# Mutating a minibinder against a bacterial PIN domain-containing protein

The target is a bacterial PIN domain-containing protein: MHNETEHRVYIETTIPSFYYTLRKDLESRAMQSWTRKWWAQYADQFTLVSSLTVIEELRDGRGEKTQARIDLVENLEMLSISPRIRHITQTYIDKLIMPQDPFGDALHLAIASFHNVDALLTWNYKHIANLNKIYRIRQINQELGLPTPELATPLNYLGVDD

The starting binder has 90 residues: GSEEEEQEEEEDEEEEQRLFGGLVFTPETIIEFIFEAFLDKVAKVLEEGEKTGDLEEAKKKMKKVFRQFLQFMMEFYEAYLEVKEEEEEQ

Predicted structure:
């Protein structure tokens, strides 16, 4: 059965990373459990998308779980990265709301915003899924003529009754 | 023994450090994730309640949101117990 939902969720690197984490500490186990619960419950309900920059970041991990993480996301629709998206990325950096890496957090937000996905799913609490930054991100996107996706962790979805 | 375990732990940390670009996840970080999700859901219930004026439905949803918060705290505690049990087995 085809997934007929119009709700598109951009899967950012931390999601497959924690799905297959190598760390055995308390934090990582909890995050793995919630990531796997989200995937089991919602992955078939939404249209999952990603980008080649996520694949590249996963390959940079160079560990025993690298291929498993890539396998999880490699068959998703890969959103394009255009000169316009790179310009948006640099704007986030120039406005000081994202780290100074044009291939990292700012790029993920630019891809998701430009392609008008419904949500960006991530554990990046510091720079992406950050309630203290959301107003500023929305303001910058509005100035650029862009929508802003919902910036969410798995916990924003889990345990929600509609 | 000890040197191998320390080396394996350092290799695991280096791998995930490369993936996360310096993000640090601590017990406080996890509690913050749980609390921020709770706050986000509370805000949505309040916004819906203001639009509908249905106080009893808002109260019912708020109780569900609080129970979800407690469930996440319990799941985090269960992860702690799993770590302690495995340490005792070693």
């Amino acid at each position: 059965m085809h997934n007929e939902t119009e709700h598109r969720v951009y899967i950012e690197t931390t999601i497959p990373s924690f799905y297959y984490t190598l760390r055995k500490d308390l934090e990582s186990r909890a995050m793995q459990s919630w990531t796997r619960k989200w995937w089991a419950q919602y992955a078939d309900q939404f249209t999952l998308v990603s980008s080649l920059t996520v694949i590249e970041e996963l390959r940079d991990g160079r560990g025993e779980k690298t291929q498993a993480r890539i396998d999880l996301v490699e068959n998703l629709e890969m959103l394009s990265i255009s000169p316009r998206i790179r310009h948006i990325t640099q704007t986030y950096i120039d406005k000081l709301i994202m780290p100074q890496d044009p291939f990292g957090d700012a790029l993920h937000l630019a891809i998701a915003s430009f392609h008008n996905v419904d949500a960006l799913l991530t554990w990046n609490y510091k720079h992406i899924a950050n309630l203290n930054k959301i107003y500023r991100i929305r303001q910058i996107n509005q100035e650029l003529g862009l929508p802003t996706p919902e910036l969410a962790t798995p916990l924003n979805y889990l345990g929600v009754d509609d | 023994g000890s040197e191998e375990e320390e080396q394996e732990e350092e290799e695991d940390e280096e791998e995930e450090q490369r993936l996360f670009g310096g993000l640090v996840f601590t017990p406080e970080t996890i509690i913050e994730f749980i609390f921020e999700a709770f706050l986000d859901k509370v805000a949505k219930v309040l916004e819906e309640g203001e639009k509908t004026g249905d106080l009893e439905e808002a109260k019912k949803k708020m109780k569900k949101v609080f129970r979800q918060f407690l469930q996440f705290m319990m799941e985090f505690y269960e992860a702690y117990l799993e770590v302690k049990e495995e340490e005792e087995e070693q």

The binder's first helix lies near target Phe18, Arg23 and the loop around Gly61. Its following loop and second helix cover target Met31, Trp34, Trp123 and Tyr125, and its third helix runs from target Gly159 to Leu26. All structures and binding effects here are computed, not measured.

Each variant is compared with the baseline, the best design so far. Mutations come in groups, so individual contributions remain uncertain.

## Leucine 19 to glutamine, phenylalanine 72 to valine

Binder Leu19 packs against target Leu58, Gly61 and Arg69, and Phe72 against target Trp34, Leu155 and Leu158. Introducing these mutations is predicted to lower binding sharply, so the baseline stays.

No reliable pose emerges. Making one hydrophobic side chain polar while shrinking another may loosen both patches.

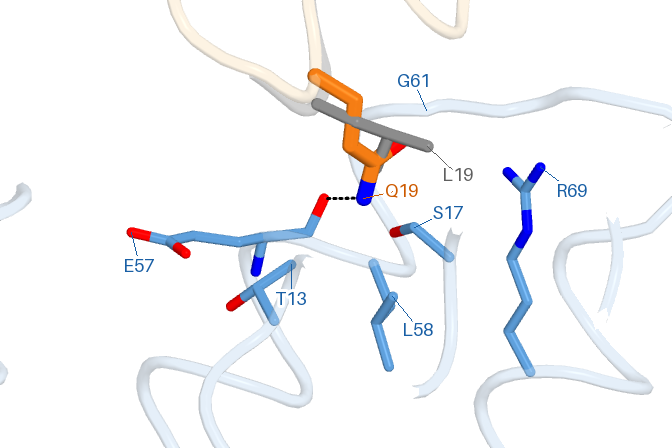
Leucine 19 to glutamine near target Leu58, Gly61 and Arg69, with the old side chain gray, the new orange and target residues blue. The close-ups each come from a single predicted structure, whose polar contacts are dashed; the text counts only contacts that most of the models share.

## Lysine 64 to arginine, tyrosine 80 to leucine

In helix 3, Lys64 forms a salt bridge with target Asp161, and Tyr80 touches target Leu26. When these mutations enter the baseline, predicted binding declines, and both are dropped.

Arg64 pairs with target Asp162 instead, and Leu80 still reaches Leu26. However, binder Phe76 and Val83 lose packing, suggesting that the helix sits less snugly.

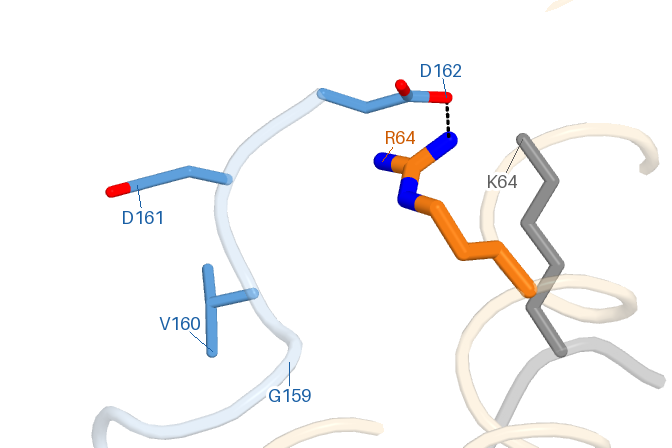
Lysine 64 to arginine near target Asp161 and Asp162.

## Phenylalanine 33 to tyrosine, glutamate 36 to phenylalanine

In helix 2, Phe33 nestles among target Met31, Trp123, Tyr125 and Thr153, while Glu36 touches target Leu131. Versus the baseline, this variant is predicted to bind far worse and is discarded.

Both replacements keep those partners, and Tyr33 adds a hydrogen bond to the Trp123 backbone. But binder Val24 and Phe25 lose their hold on Tyr125, perhaps displaced by the added bulk.

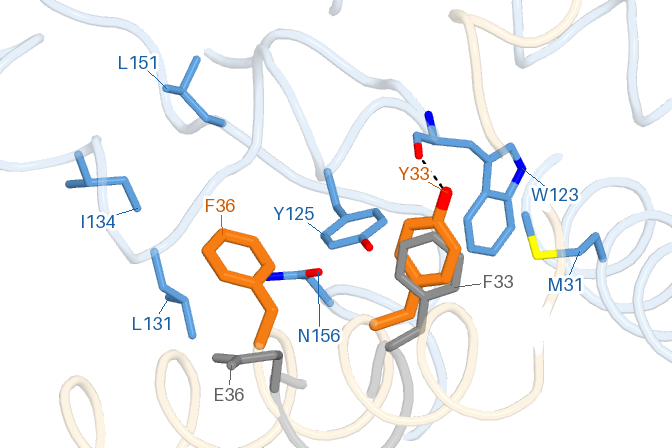
Phenylalanine 33 to tyrosine and glutamate 36 to phenylalanine near target Trp123, Tyr125 and Leu131.

## Lysine 41 to arginine, glutamate 75 to arginine

Binder Lys41 hydrogen-bonds to the backbone of target Leu155 and Leu158. Glu75 hydrogen-bonds to target Trp34 and pairs with target Lys37. The variant behaves as a severely compromised binder in the prediction and is set aside.

Its placement is unresolved. Reversing the charge at 75 plausibly turns attraction to Lys37 into repulsion.

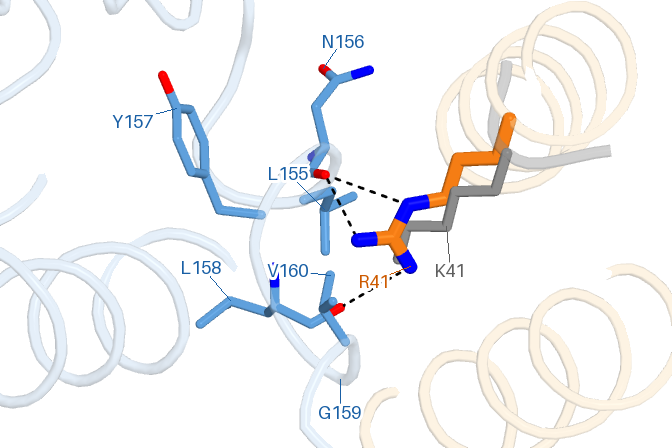
Lysine 41 to arginine near target Leu155, Asn156 and Leu158.

## Isoleucine 34 to valine, lysine 41 to arginine

Binder Ile34 rests on target Trp34, while Lys41 grips the target backbone. With both mutations, the target is expected to find the binder a much looser partner, so neither stays.

Val34 still touches Trp34, but Arg41 lacks the bond to Leu155. Distant binder residues Glu16 and Leu19 also lose contacts, suggesting a shift of the whole binder.

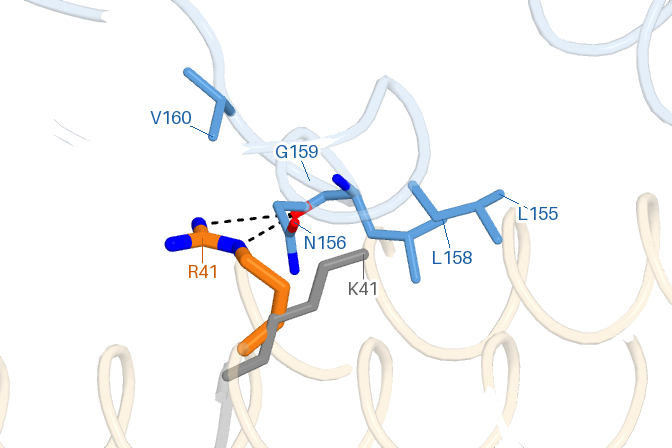
Lysine 41 to arginine beside target Leu155, Leu158 and Val160.

## Phenylalanine 20 to leucine, proline 27 to alanine

Binder Phe20 packs on target Ser17 and Phe18, and Pro27 on target Glu27. This pair improves predicted affinity and becomes the baseline.

Leu20 keeps the Phe18 contact, and the Ala27 backbone hydrogen-bonds to Glu27. Proline has no amide hydrogen to donate, so replacing it may let the start of helix 2 engage that acid.

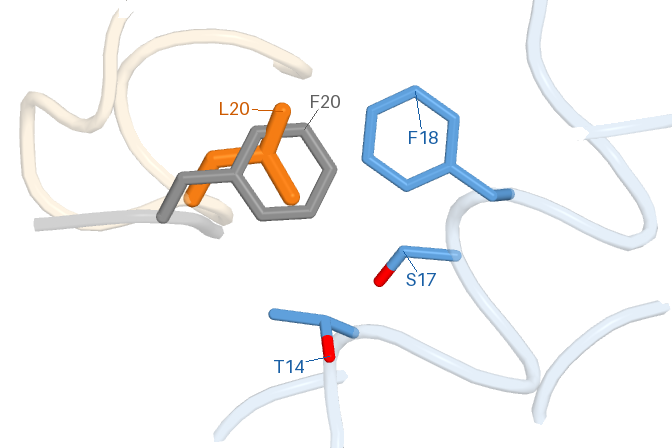
Phenylalanine 20 to leucine near target Thr14, Ser17 and Phe18.

## Glutamate 36 to proline, lysine 64 to arginine

Binder Glu36 now touches target Leu131 and hydrogen-bonds to target Asn156, while Lys64 pairs with target Asp161. Introducing these mutations is expected to lower binding greatly, and the baseline stands.

The model finds no dependable pose. Proline in mid-helix interrupts backbone hydrogen bonding and may distort helix 2.

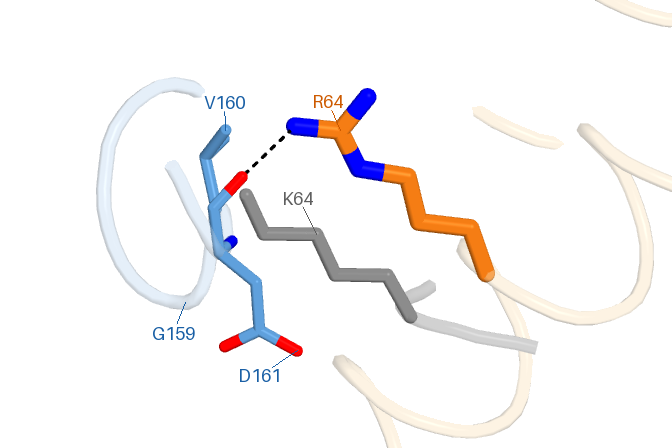
Lysine 64 to arginine near target Val160 and Asp161.

## Threonine 29 to aspartate, lysine 41 to arginine

Binder Thr29 packs on target Tyr125, and Lys41 holds the target backbone around Leu158. When both are mutated, modelled binding declines, so the variant is dropped.

Arg41 still bonds to that backbone, but Asp29 only grazes target Lys126, and binder Val24 loses its hydrogen bond to Tyr125. A charged side chain may suit this aromatic surface poorly.

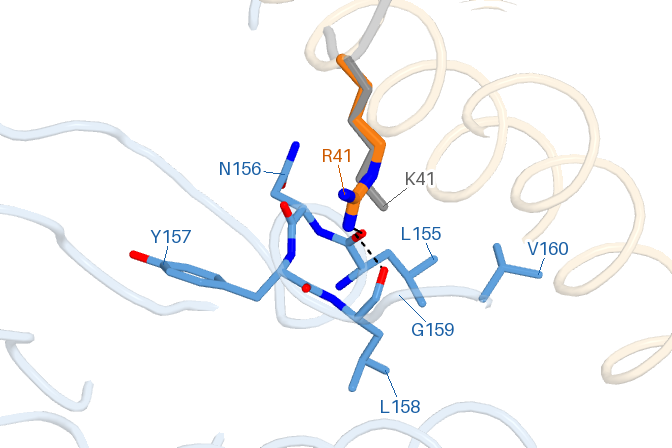
Lysine 41 to arginine near target Leu155, Asn156 and Leu158.

## Isoleucine 34 to valine, lysine 64 to leucine, glutamate 86 to tyrosine

Binder Ile34 touches target Trp34, while Lys64 and Glu86 form salt bridges with target Asp161 and Arg29, respectively. Versus the baseline, this variant is computed to bind far worse and is not kept.

Val34 retains Trp34, but Leu64 and Tyr86 find no lasting partners. Losing charge pairs at both ends of helix 3 probably contributes.

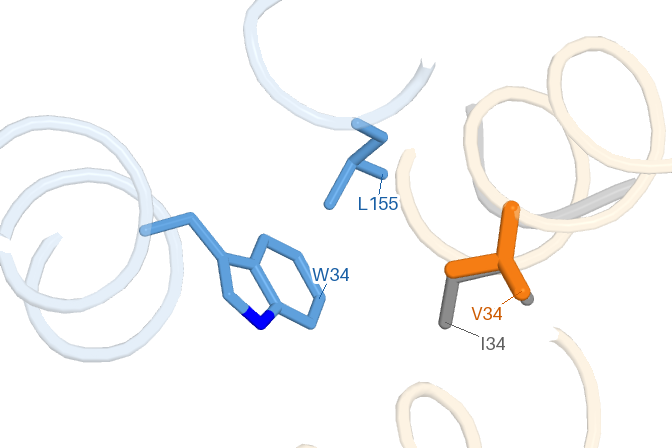
Isoleucine 34 to valine near target Trp34 and Leu155.

## Glutamate 15 to aspartate, phenylalanine 72 to arginine

Binder Glu15 now rests on target Arg62, and Phe72 on target Trp34, Leu155 and Leu158. The variant behaves as an improved binder in the prediction and becomes the baseline.

The shorter Asp15 hydrogen-bonds to target Thr66 and the backbone of Arg62 and Gly63. Arg72 still packs on Trp34 and bonds to the backbone of target Leu158 and Gly159. These bonds may outweigh its proximity to the positive target Lys37.

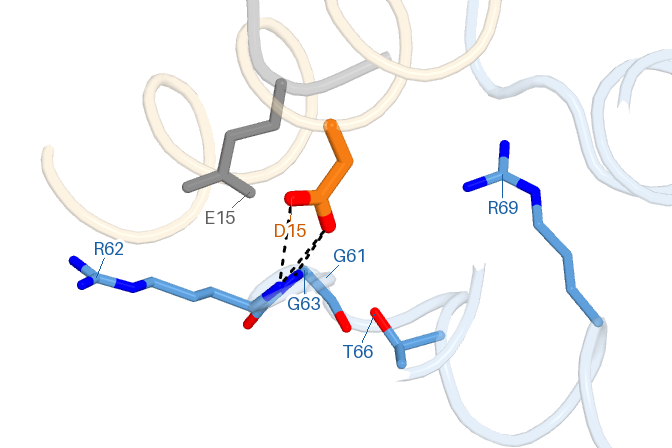
Glutamate 15 to aspartate near target Arg62, Gly63 and Thr66.

## Glutamate 16 to arginine, phenylalanine 25 to valine

Binder Glu16 hydrogen-bonds to target Thr21 and Leu22 and pairs with target Arg23 and Arg69. Phe25 lies among target Phe18, Met31, Trp123 and Tyr125. With these mutations, the target is predicted to find a looser partner, so the baseline remains.

Arg16 brings positive charge near Arg23, and Val25 touches only target Glu27. Both repulsion and the vacated aromatic pocket could be responsible.

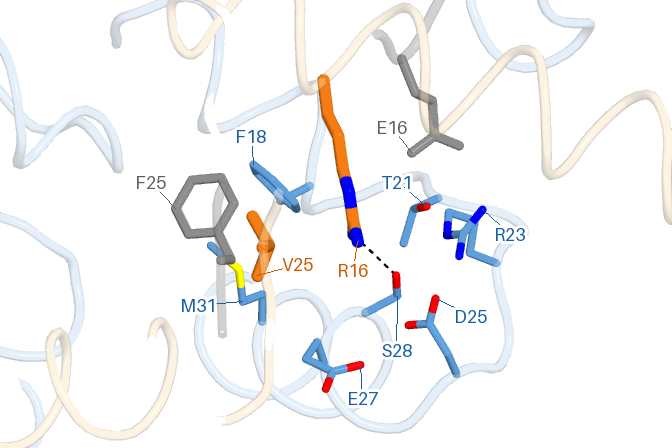
Glutamate 16 to arginine and phenylalanine 25 to valine near target Phe18, Arg23, Glu27 and Met31.

## Arginine 18 to leucine, arginine 72 to glycine

Binder Arg18 bonds to the backbone of target Glu57 and touches Asp60, while Arg72 spans target Trp34, Leu158 and Gly159. This pair greatly weakens predicted affinity and is discarded.

Leu18 keeps only the Asp60 packing, and Gly72 hardly reaches Trp34. Besides losing hydrogen bonds, the binder gains a glycine that may destabilize helix 3.

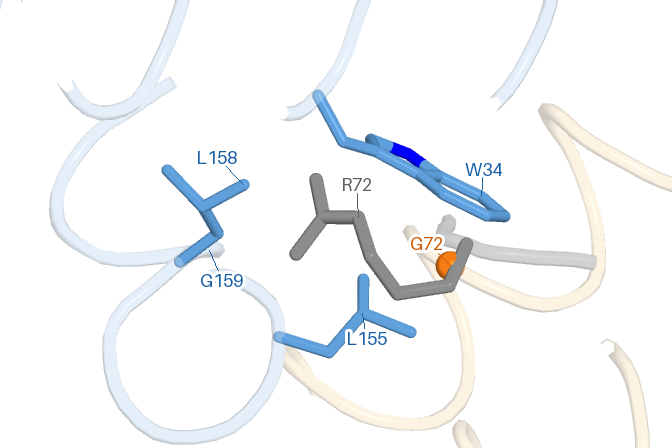
Arginine 72 to glycine near target Trp34, Leu158 and Gly159.

## Glutamate 16 to leucine, isoleucine 30 to threonine

Binder Glu16 makes polar contacts around target Arg23, and Ile30 packs on target Glu27, Met31 and Trp34. Introducing these mutations is predicted to lower binding, so the baseline stays.

Leu16 trades salt bridges for packing on target Ser17, Phe18 and Arg23. Thr30 loses Glu27 and places a hydroxyl in a largely hydrophobic patch, a plausible cost.

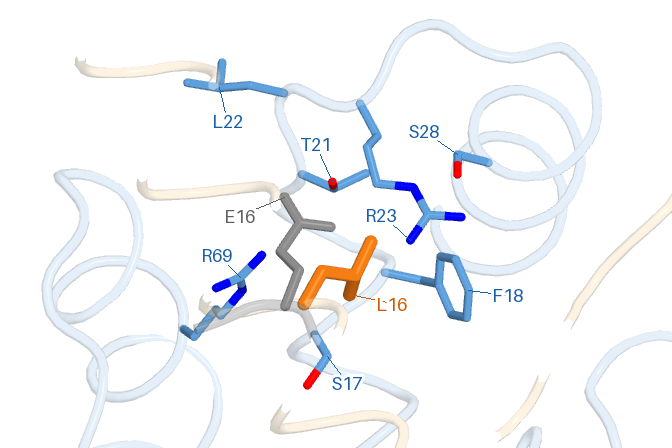
Glutamate 16 to leucine near target Ser17, Phe18 and Arg23.

## Aspartate 12 to histidine, phenylalanine 33 to valine, glutamate 75 to tryptophan

Binder Asp12 contacts target Leu22, Gly63 and Glu64. Phe33 touches target Trp123, Tyr125 and Thr153, and Glu75 holds target Trp34 and Lys37. When all are mutated, computed binding declines steeply, and none is kept.

Val33 still reaches Trp123 and Tyr125, but His12 retains only Leu22, and Trp75 has no stable partner. Binder Asp15 also loses its bonds to the target backbone, so lost polar anchoring is a likely cause.

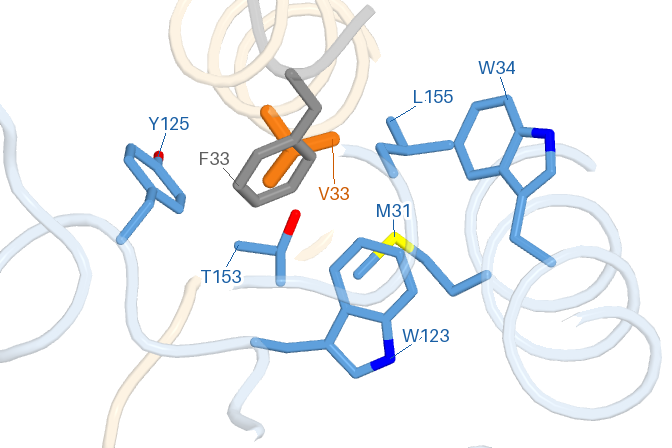
Phenylalanine 33 to valine near target Trp123, Tyr125 and Leu155.

## Glutamate 16 to leucine, phenylalanine 33 to leucine, alanine 79 to threonine

Binder Glu16 pairs with target Arg23 and Arg69, Phe33 sits against target Trp123 and Tyr125, and Ala79 only brushes target Leu26, Arg29 and Ala30. Versus the baseline, this variant is predicted to bind better and is carried forward.

Leu16 packs on target Ser17 and Arg23, while binder Asp12 takes over the bond to target Thr21. Leu33 keeps both aromatic partners, and Thr79 packs on Leu26 and Arg29, perhaps filling a gap. Leu16 also appeared in the lower-ranked variant with Thr30, so the accompanying mutations seem to decide the difference.

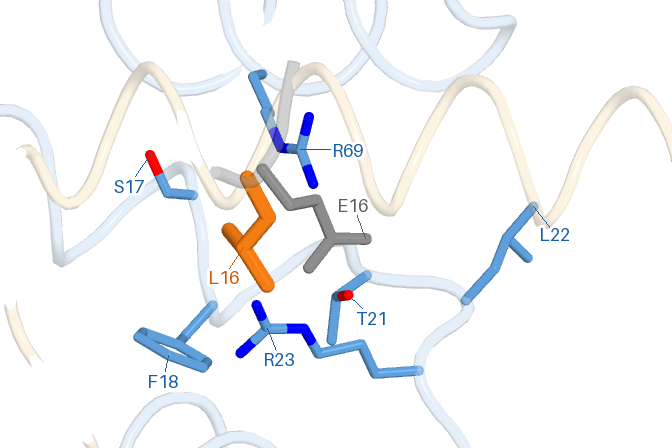
Glutamate 16 to leucine near target Ser17, Thr21 and Arg23.

## What this target wants

The best design carries Asp15, Leu16, Leu20, Ala27, Leu33, Arg72 and Thr79. It is predicted to bind far better than the start, with a confidently modelled interface.

Its sequence is: GSEEEEQEEEEDEEDLQRLLGGLVFTAETIIELIFEAFLDKVAKVLEEGEKTGDLEEAKKKMKKVFRQFLQRMMEFYETYLEVKEEEEEQ

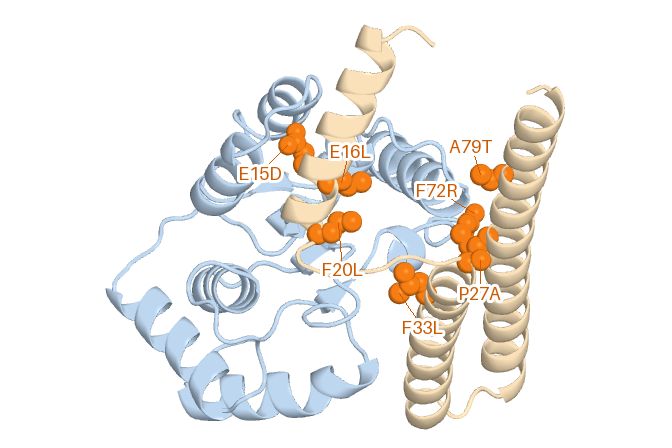
The final complex, with the target pale blue, the binder pale orange and mutated side chains as orange spheres.

The predictions favor a hydrophobic center: binder Phe25, Ile30, Leu33 and Ile34 against target Met31, Trp34, Trp123 and Tyr125, flanked by leucines at 16, 19 and 20. Along helix 3, they favor Phe76, Thr79 and Tyr80 covering target Leu26.

Around this center, they favor groups that bond to the target backbone, namely Asp12, Asp15, Lys41 and Arg72, along with a free backbone amide at 27. Acids at 75 and 86 complement target Lys37 and Arg29.

The predictions disfavor variants that shrink positions 25, 30 or 34, enlarge 33, remove the acid at 75, or put proline or glycine in mid-helix. Even conservative lysine-to-arginine swaps at 41 and 64 appear only in variants with weaker predicted binding, although no mutation is tested alone.